An arginine on a surface loop is the most distinctive residue of this site on a sulfurtransferase from Campylobacterota. The starting design, a 90-residue minibinder, met it with backbone atoms, an acidic side chain and a tyrosine. Every structure and binding outcome here came from computation, not experiment.

Target sequence: MTLSKRLAAAAIAAIFVTGAFAADTPKNKKRQTKAGLYVDSKEAVEFINKNKDKIVFIDVRTRPEVEYVGYADLMDKNIPWHFKNWEKWNEKKHRFADEPKNANFVADVEAAVKAKGLTKEDAIVLLMCRSGSRSAKAANALFDAGFKQPYSLVDGFEGGKSKKTKHRTVSGWKNAGNPWTYKLVKEKMYLK

Starting binder: MDEELEEYLEIAQELFLPDDDEEDDPEVVEKQAKFVKKLTEKNAKEAFKELEEEGIDDEEEKHDALIKVLREVYEAFGGSSDFTDEELEN

Co-folded model of the target and the binder:
């Protein structure tokens, strides 16, 4: 291998490492964030491990989703973005109402950050939902509250629907082969 | 157990519903809810019958079986909001 090939390989390696944490901006505007900080599930485990002293990994899904779909082993805590109102029906969407919004969301994330000995300036808050929509909203709320590094996990725990099959079988934490579990750990659950 | 089963059937169908930014036809959503509820109920009752045939009449065992069924149904269909015609006719 000539000297020029060795220098080119080093340059490629540097570019590759930098690109490993730069997930593309989602095309769907509802999944874009003010901070513009993104990772995807293929790079998420490496991103977490390389930043483990600063990461606060928050699952913003509902409690039934955590319990019955499973959750990422590496998450620090479930802090739902909103709740499900089992006493109210949304006639247009043919489902139970997605309400109320969690009025304590920002405060509960601040508490989780503090519990890890971090500040909102130092913390990398990684936010995950089902497929990237709720995590973008959560990232914006944290950005507006002064968090410097709110990241959205753009493909979420399960990913979006495949256009071909209409199933969630292509993207997301589970489909990337990342570690996940059904076994609940009380300290990680949202008990309010 | 009848009240608990109904509660979990509602959870089962809600888990399949689309994200806020996913467009869905209300008639398709209704068919999916019915399919998921019917399949979960069928599989739960089959699991309860197997426990009865083994001489097991314990509410904790029935609860565990119901949770397992709910998880298995969800995993089998990948959390889809759109089902095939075959899936909707069961």
């Amino acid at each position: 291998m000539t000297l020029s090939k060795r220098l080119a390989a080093a340059a490629i390696a540097a570019i590759f490492v930098t690109g490993a944490f730069a997930a593309d901006t989602p095309k769907n505007k509802k999944r874009q964030t003010k901070a513009g900080l993104y990772v995807d599930s293929k790079e998420a485990v490496e991103f977490i491990n390389k930043n483990k002293d600063k990461i606060v990994f928050i699952d913003v899904r509902t409690r039934p989703e955590v319990e019955y779909v499973g959750y990422a082993d590496l998450m620090d805590k479930n802090i739902p973005w909103h709740f499900k109102n089992w006493e109210k029906w949304n006639e247009k969407k043919h489902r139970f109402a997605d309400e109320p919004k969690n009025a304590n969301f920002v405060a509960d994330v601040e508490a989780a950050v503090k519990a890890k000995g971090l500040t909102k300036e130092d913390a990398i808050v990684l936010l995950m939902c089902r497929s990237g929509s709720r995590s973008a909203k959560a990232a914006n709320a944290l950005f507006d509250a002064g968090f410097k590094q709110p990241y959205s996990l753009v493909d979420g725990f399960e990913g979006g629907k495949s256009k071909k099959t209409k199933h969630r079988t292509v993207s997301g934490w589970k489909n990337a082969g990342n570690p996940w579990t059904y076994k609940l750990v009380k300290e990680k659950m949202y008990l309010k | 157990m009848d009240e608990e089963l109904e509660e979990y059937l509602e959870i089962a169908q809600e888990l399949f519903l689309p994200d806020d930014d996913e467009e869905d036809d209300p008639e398709v959503v209704e068919k999916q809810a019915k399919f998921v509820k019917k399949l979960t109920e069928k599989n739960a009752k089959e699991a309860f019958k197997e426990l009865e045939e083994e001489g097991i009449d314990d509410e904790e065992e029935k609860h565990d079986a119901l949770i397992k069924v709910l998880r298995e149904v969800y995993e089998a269909f990948g959390g889809s909001s759109d089902f095939t015609d075959e899936e909707l006719e069961n």

That arginine, target R130, was contacted by binder L15, L17, D19 and Y74. Binder helices 1 and 3 lay against target Y68, while the acidic loop after helix 1 faced several of the target's lysines and arginines. Each mutant below was built on the best design up to that point, called the parent sequence, and compared with it.

## Mutant 1: F77T

Put simply, F77T was predicted to make this binder stick to the target much less tightly. Binder F77, in helix 3, had hydrogen-bonded to target H167 through its backbone, and the mutant could not be placed on the target with confidence. Threonine has the same backbone atoms, so that bond alone does not explain the loss. Its branched side chain suits helices poorly and may have disturbed the local shape. The swap was discarded.

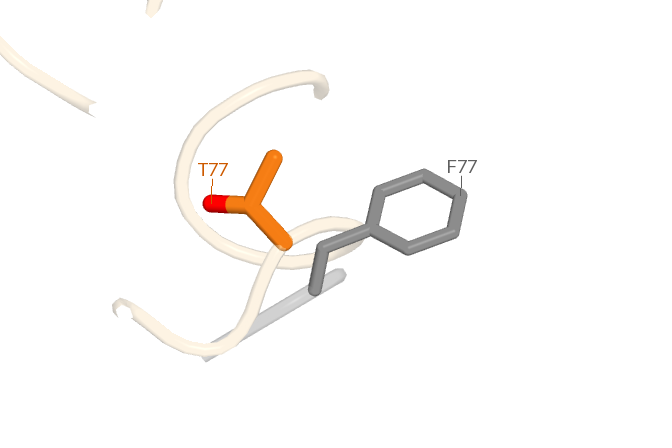
F77T laid onto the parent's pose, with the old side chain gray and the new one orange; target residues, blue in these close-ups, are too distant to appear here. Here and below, any dashes link polar atoms that lie close in one sampled model; the text counts only contacts that most of the models share.

## Mutant 2: L17E

A quick pass on L17E suggested a heavy cost to predicted binding. Binder L17, in the loop after helix 1, had rested against target R95 and made a backbone hydrogen bond to target R130. With glutamate there, no reliable complex emerged. An acid might seem a natural partner for arginine, but this binder loop was already crowded with negative charge, and more may have unsettled it. The parent sequence stayed.

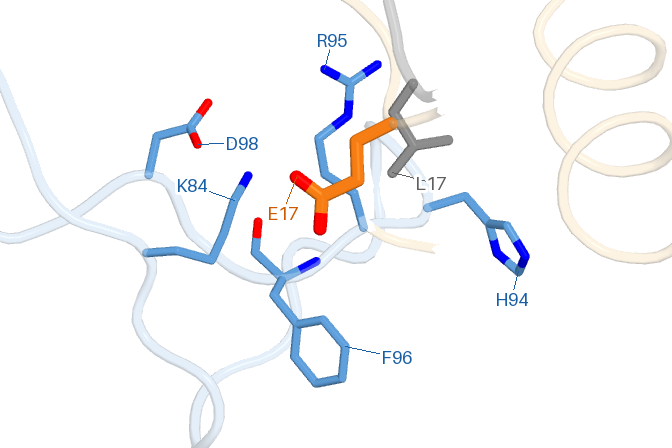
L17E laid onto the parent's pose, with target K84, H94, R95, F96 and D98.

## Mutant 3: L17K

Variant L17K was annotated as enhancing predicted affinity. Lysine preserved the leucine's packing on target R95 and its backbone bond to target R130, and added a hydrogen bond to the backbone of target H94. Binder P26 also came to rest on H94.

Lysine probably suited this loop position because its long hydrocarbon stem can pack much as leucine does, while its amine can donate a hydrogen bond to a backbone carbonyl, which a charged glutamate cannot. L17K was carried into the new parent sequence.

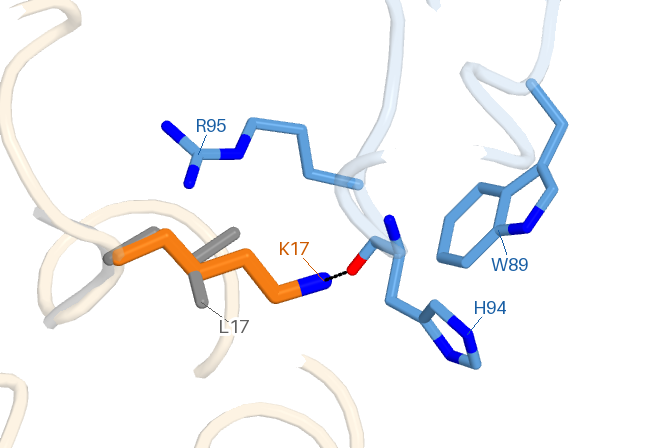
L17K with target W89, H94 and R95.

## Mutant 4: L15N/K17Y/I67F/R71Y

When L15N/K17Y/I67F/R71Y was introduced, the modelled complex was far weaker. In the parent, L15 of helix 1 had touched target E65 and R130, and K17 had bonded to the backbone of target H94. In helix 3, I67 and R71 had both packed on target Y68, with R71 also contacting target Y182 and the backbone of target E67.

The mutant had no dependable pose and was set aside. New aromatic rings may have crowded Y68, but no swap could be singled out.

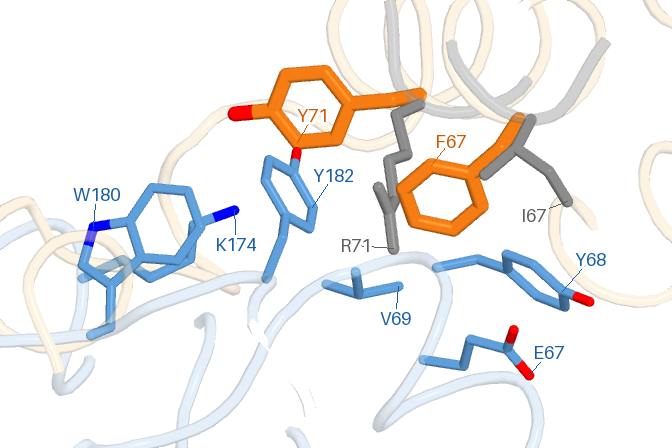
R71Y and I67F laid onto the parent's pose, with target residues including E67, Y68, V69 and Y182.

## Mutant 5: F77M

The F77M variant was one to drop, with far poorer predicted binding. As with threonine, the model found no convincing arrangement on the target, so the fate of the backbone bond from binder position 77 to target H167 could not be read. Methionine is hydrophobic and comfortable in a helix, and the contacts do not explain why it fared so badly in this parent sequence.

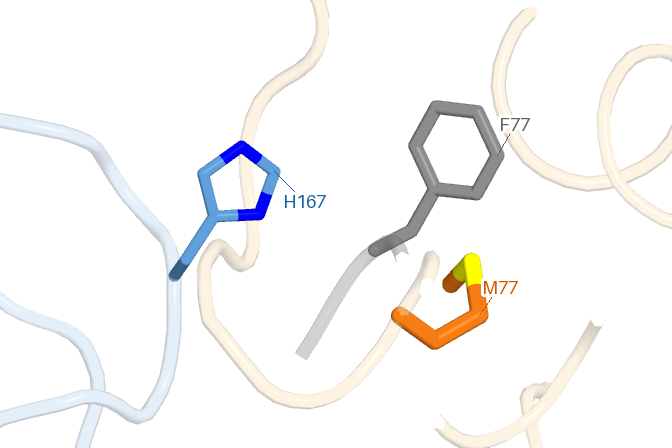
F77M laid onto the parent's pose, with target H167.

## Mutant 6: Y8L/K17P/V29L/L70K

In terms of predicted binding, Y8L/K17P/V29L/L70K made the binder far inferior to the parent sequence. Binder Y8 in helix 1 and L70 in helix 3 had both leaned on target Y68, and Y8 had hydrogen-bonded to it. V29, in helix 2, had only grazed target K93 and H94.

The mutant's placement was uncertain, and it was not kept. Leucine cannot make Y8's side-chain hydrogen bond, proline lacks K17's amine, and lysine brings charge to a hydrophobic contact. Any of these could have contributed.

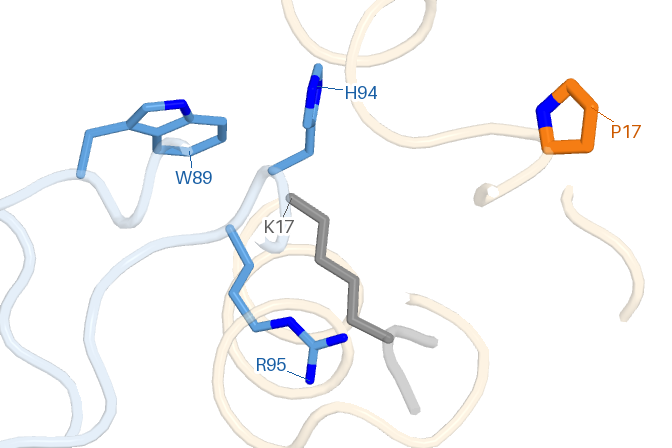
K17P laid onto the parent's pose, with target W89, H94 and R95.

## Mutant 7: L70Q

Put simply, L70Q was expected to loosen the binder's hold on the target greatly. This swap tested position 70 of helix 3 alone. Leucine had packed against the ring of target Y68, whereas the glutamine mutant gave no trustworthy complex. Glutamine is similar in size but ends in a polar amide, so the likely lesson was that this contact needed a nonpolar surface. Leucine was retained.

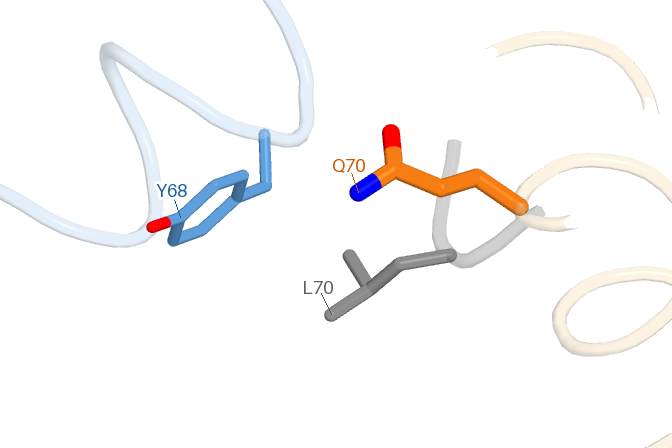
L70Q laid onto the parent's pose, with target Y68.

## Mutant 8: E87T

On a quick pass, E87T seemed to hurt predicted binding badly. Binder E87, in helix 4, had only brushed target H167, and threonine made no lasting contact. Yet the binder shifted on the target: E22 lost its packing on target K161, F77 its backbone bond to target H167, and G78 its backbone-to-backbone bond with target R168.

A residue at the rim may therefore help to position contacts elsewhere, although how E87 did so was unclear. The swap was rejected.

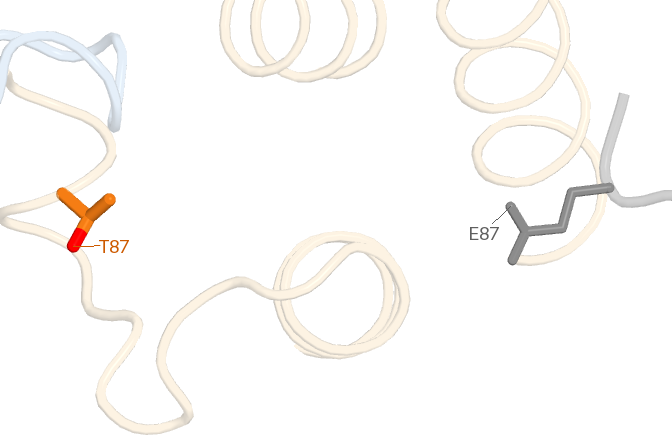
E87T with the old binder laid onto the new pose; no target residue is near enough to be drawn.

## Mutant 9: S81L

Variant S81L was annotated as sharply lowering predicted affinity. Binder S81, in the loop after helix 3, had hydrogen-bonded to target K161 in this parent. The leucine mutant settled into no clear pose. Replacing a small, hydroxyl-bearing residue with a bulky, greasy one may have changed the path of a loop that also contacted target R130 and R168. The parent sequence was unchanged.

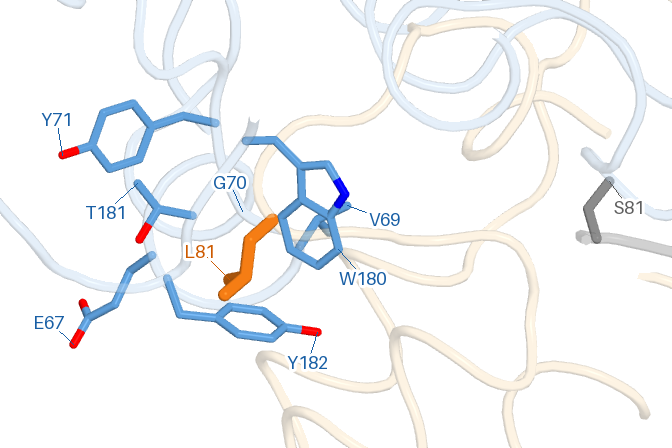
S81L laid onto the parent's pose, with target residues including E67, V69, Y71, W180 and Y182.

## Mutant 10: E14K

When E14K was introduced, the complex was computed to be much weaker. Binder E14, in helix 1, had formed a salt bridge with target K84, hydrogen-bonded to the backbone of target F96, and packed against target W86, R95 and F96. No credible binding mode remained with lysine. The charge reversal presumably turned attraction to K84 into repulsion and removed a hydrogen-bond acceptor, so glutamate was kept.

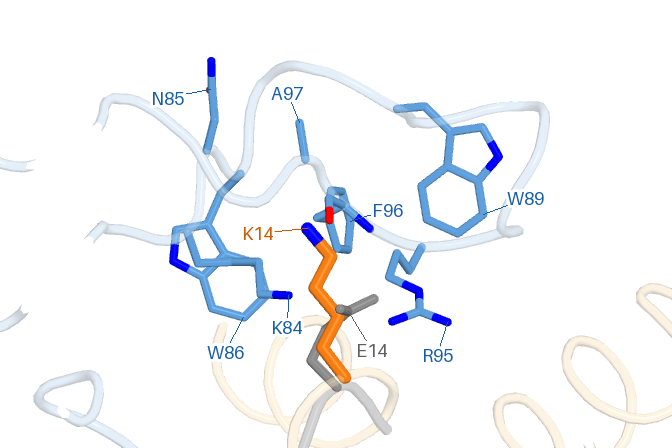
E14K laid onto the parent's pose, with target residues including K84, W86, R95 and F96.

## Mutant 11: L70A

The L70A variant was dropped, as it was predicted to bind far worse. Alanine left binder position 70 nonpolar but much smaller, and the model could no longer dock the binder confidently. A methyl group probably could not reach target Y68 as leucine had. Together with L70Q, this suggested that the position needed both bulk and hydrophobicity.

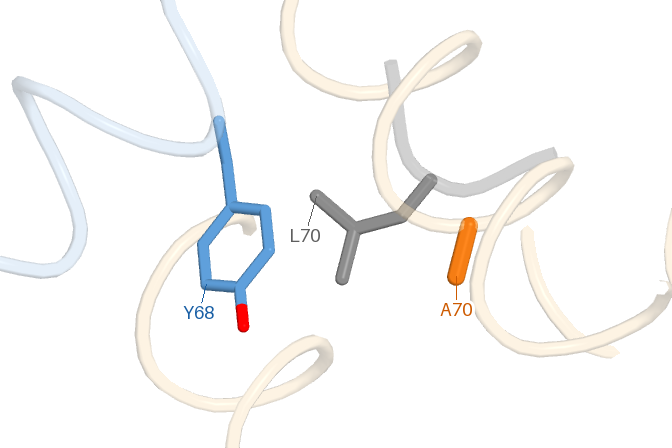
L70A laid onto the parent's pose, with target Y68.

## Mutant 12: E14R/P18W/D19G/Y74A

For binding the target, E14R/P18W/D19G/Y74A was predicted to fall far below the parent sequence. Binder E14 had paired with target K84, and P18 had met target R95 through both its backbone and packing. D19, in the acidic loop, had formed salt bridges with target R31, R130 and R168 and a hydrogen bond with target S131. Y74, in helix 3, had hydrogen-bonded to target R130 and E158.

The mutant lacked a reliable pose and went no further. Stripping side-chain partners from R130 while reversing the charge near K84 plausibly hurt, though the effects could not be separated.

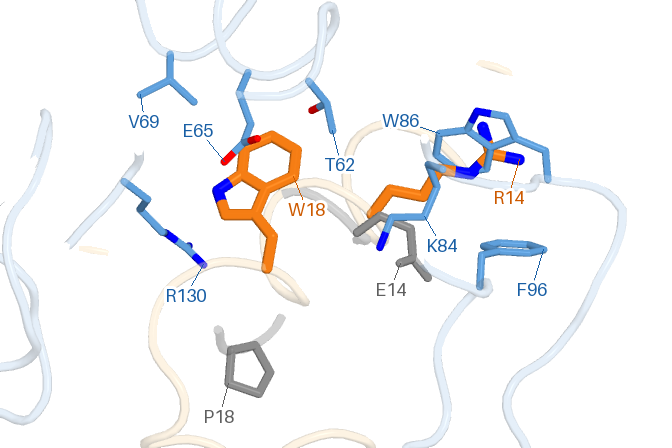
P18W and E14R laid onto the parent's pose, with target residues including E65, K84, W86, F96 and R130.

## Mutant 13: I11F/E14L/Y74R/G79Y

Put simply, I11F/E14L/Y74R/G79Y made the binder stick far less tightly in the prediction. Binder I11, in helix 1, had packed against target Y68 and W86, and G79, in the loop after helix 3, had made backbone hydrogen bonds to target R130 and R168. E14 and Y74 had held the contacts just described.

Again the pose was too uncertain to interpret, and the parent stayed. Leucine cannot pair with target K84, arginine might repel target R130, and tyrosine may not adopt the backbone shape open to glycine. These remained possibilities, since none was tested alone.

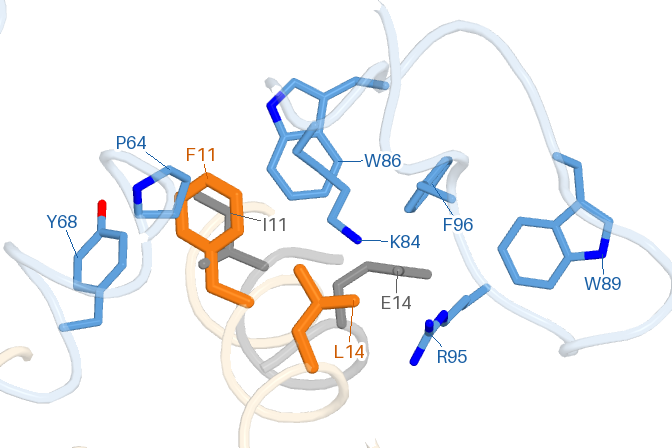
E14L and I11F with target residues including Y68, K84, W86, R95 and F96.

## Mutant 14: F77L

A quick pass on F77L pointed to a large loss of predicted binding. Leucine, like threonine and methionine, left the binder without a well-defined position on the target, and it was not adopted. F77's only steady target contact had been the backbone bond to H167, so its ring may have mattered within the binder, at least in the sequences tried so far.

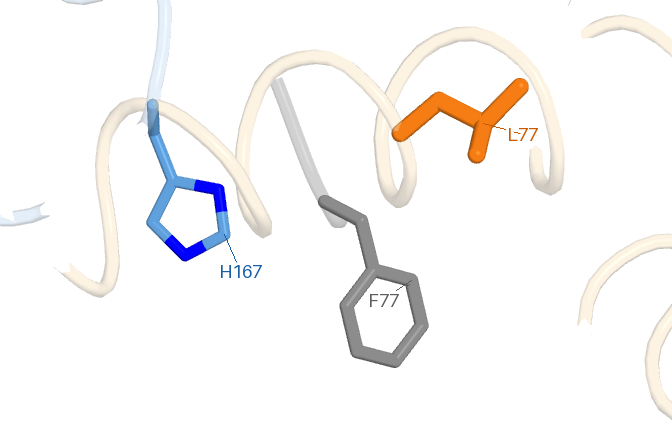
F77L laid onto the parent's pose, with target H167.

## Mutant 15: I11F

Variant I11F was annotated as strongly affinity-lowering in the model. Phenylalanine still packed on target Y68 and W86, as isoleucine had, but the binder moved and its R71 lost packing against Y68. The larger ring probably wedged the partners into a poorer fit. Touching the same residues did not guarantee an equally good interface, and isoleucine stayed.

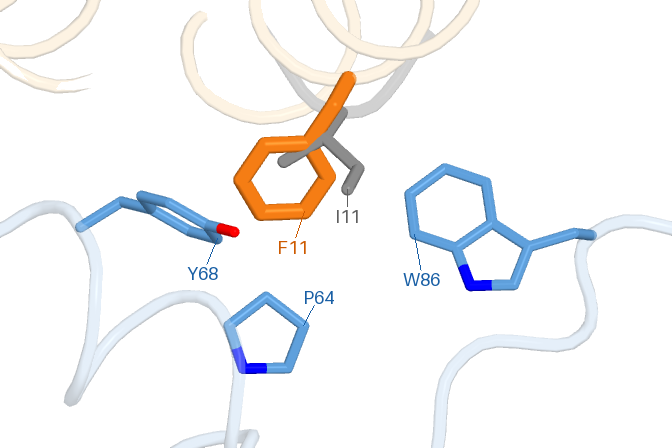
I11F with target P64, Y68 and W86.

## Mutant 16: E22D

When E22D was introduced, the predicted complex was far weaker. Binder E22, in the acidic loop, had lain against target K161 and formed a salt bridge with target R168. The aspartate mutant yielded no convincing complex despite keeping the charge. Being shorter by one methylene group, it may have been unable to serve both partners. The swap was discarded.

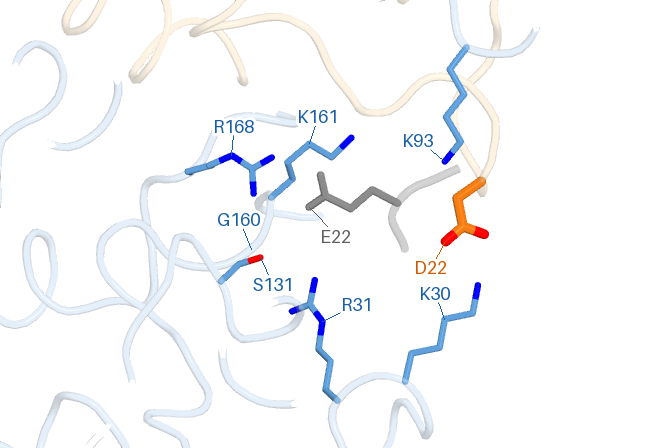
E22D laid onto the parent's pose, with target residues including R31, K93, K161 and R168.

## Mutant 17: Y8H/F16Y/F35K/F77M

The Y8H/F16Y/F35K/F77M variant was a keeper, predicted to bind the target better. Binder H8 packed on and hydrogen-bonded to target Y68 as tyrosine had, consistent with both being polar aromatics. Position 16, in helix 1, still only skimmed target R130, and position 35, in helix 2, had no steady target contact before or after. M77 merely brushed target H167, without the earlier backbone bond.

Elsewhere, binder D24 traded its salt bridge with target K161 for one with target R95. Binder P26 gained packing on target K93 and binder E30 on target H94, while binder E75 lost its hydrogen bond to target Y182.

No single swap could be credited. F77M had fared very badly alone, so its effect apparently depended on the surrounding sequence. The whole set entered the parent sequence.

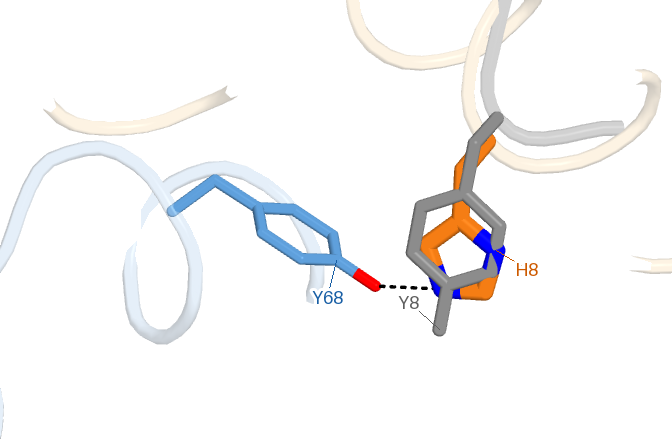
Y8H with target Y68.

## Mutant 18: S81T

In terms of predicted binding, S81T made the binder superior to the parent sequence. In this parent, binder S81 no longer touched the target steadily, and neither did threonine. Binder L15 gained packing on target P64, while binder S80 lost packing on target H167 and binder D82 lost a backbone bond to it.

These changes do not clearly explain the gain. Unlike leucine, threonine keeps a hydroxyl and adds little bulk, so it may have adjusted the loop gently. The swap was kept.

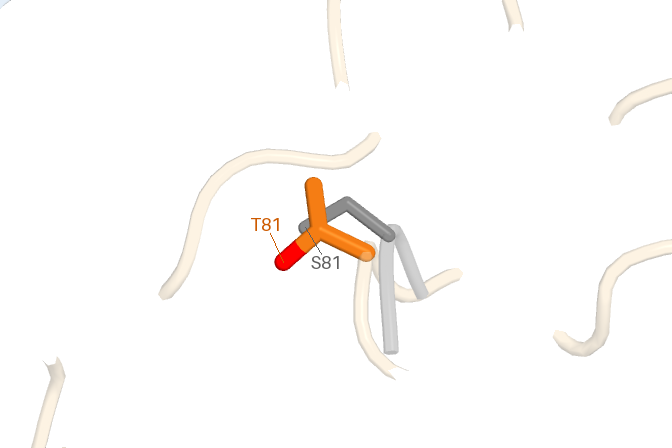
S81T, with no target residue near enough to be drawn.

## The resulting design

The best design overall carried Y8H/F16Y/L17K/F35K/F77M/S81T. It was predicted to bind far better than the starting design, with a confidently modelled interface.

Final binder: MDEELEEHLEIAQELYKPDDDEEDDPEVVEKQAKKVKKLTEKNAKEAFKELEEEGIDDEEEKHDALIKVLREVYEAMGGSTDFTDEELEN

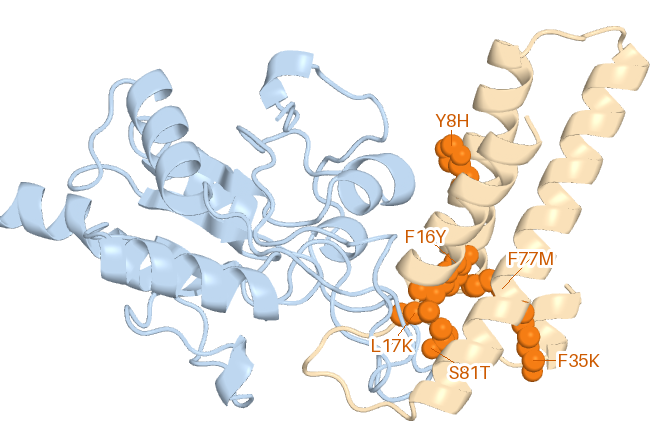
The final complex, with the target pale blue, the binder pale orange and the side chains that differ from the start as orange spheres.

Around target Y68 and W86, the predictions favored closely fitted packing: a polar aromatic at binder position 8, isoleucine at 11 and leucine at 70, with I67 and R71 completing the contact. For the target's basic residues they favored acids of suitable reach, notably binder E14 for K84 and E22 for R168. Binder D19, Y74 and nearby backbone groups held target R130, although these were never tested singly. At binder position 17 the preference was lysine, which packed on target R95 and reached the backbone of target H94.

The predictions disfavored positive charge at binder position 14, an acid at 17, a shorter acid at 22, a large ring at 11, and a small or polar residue at 70. Binder position 81 did best with a small hydroxyl-bearing side chain, E87 was better left alone, and phenylalanine at 77 was replaced without loss only alongside other swaps.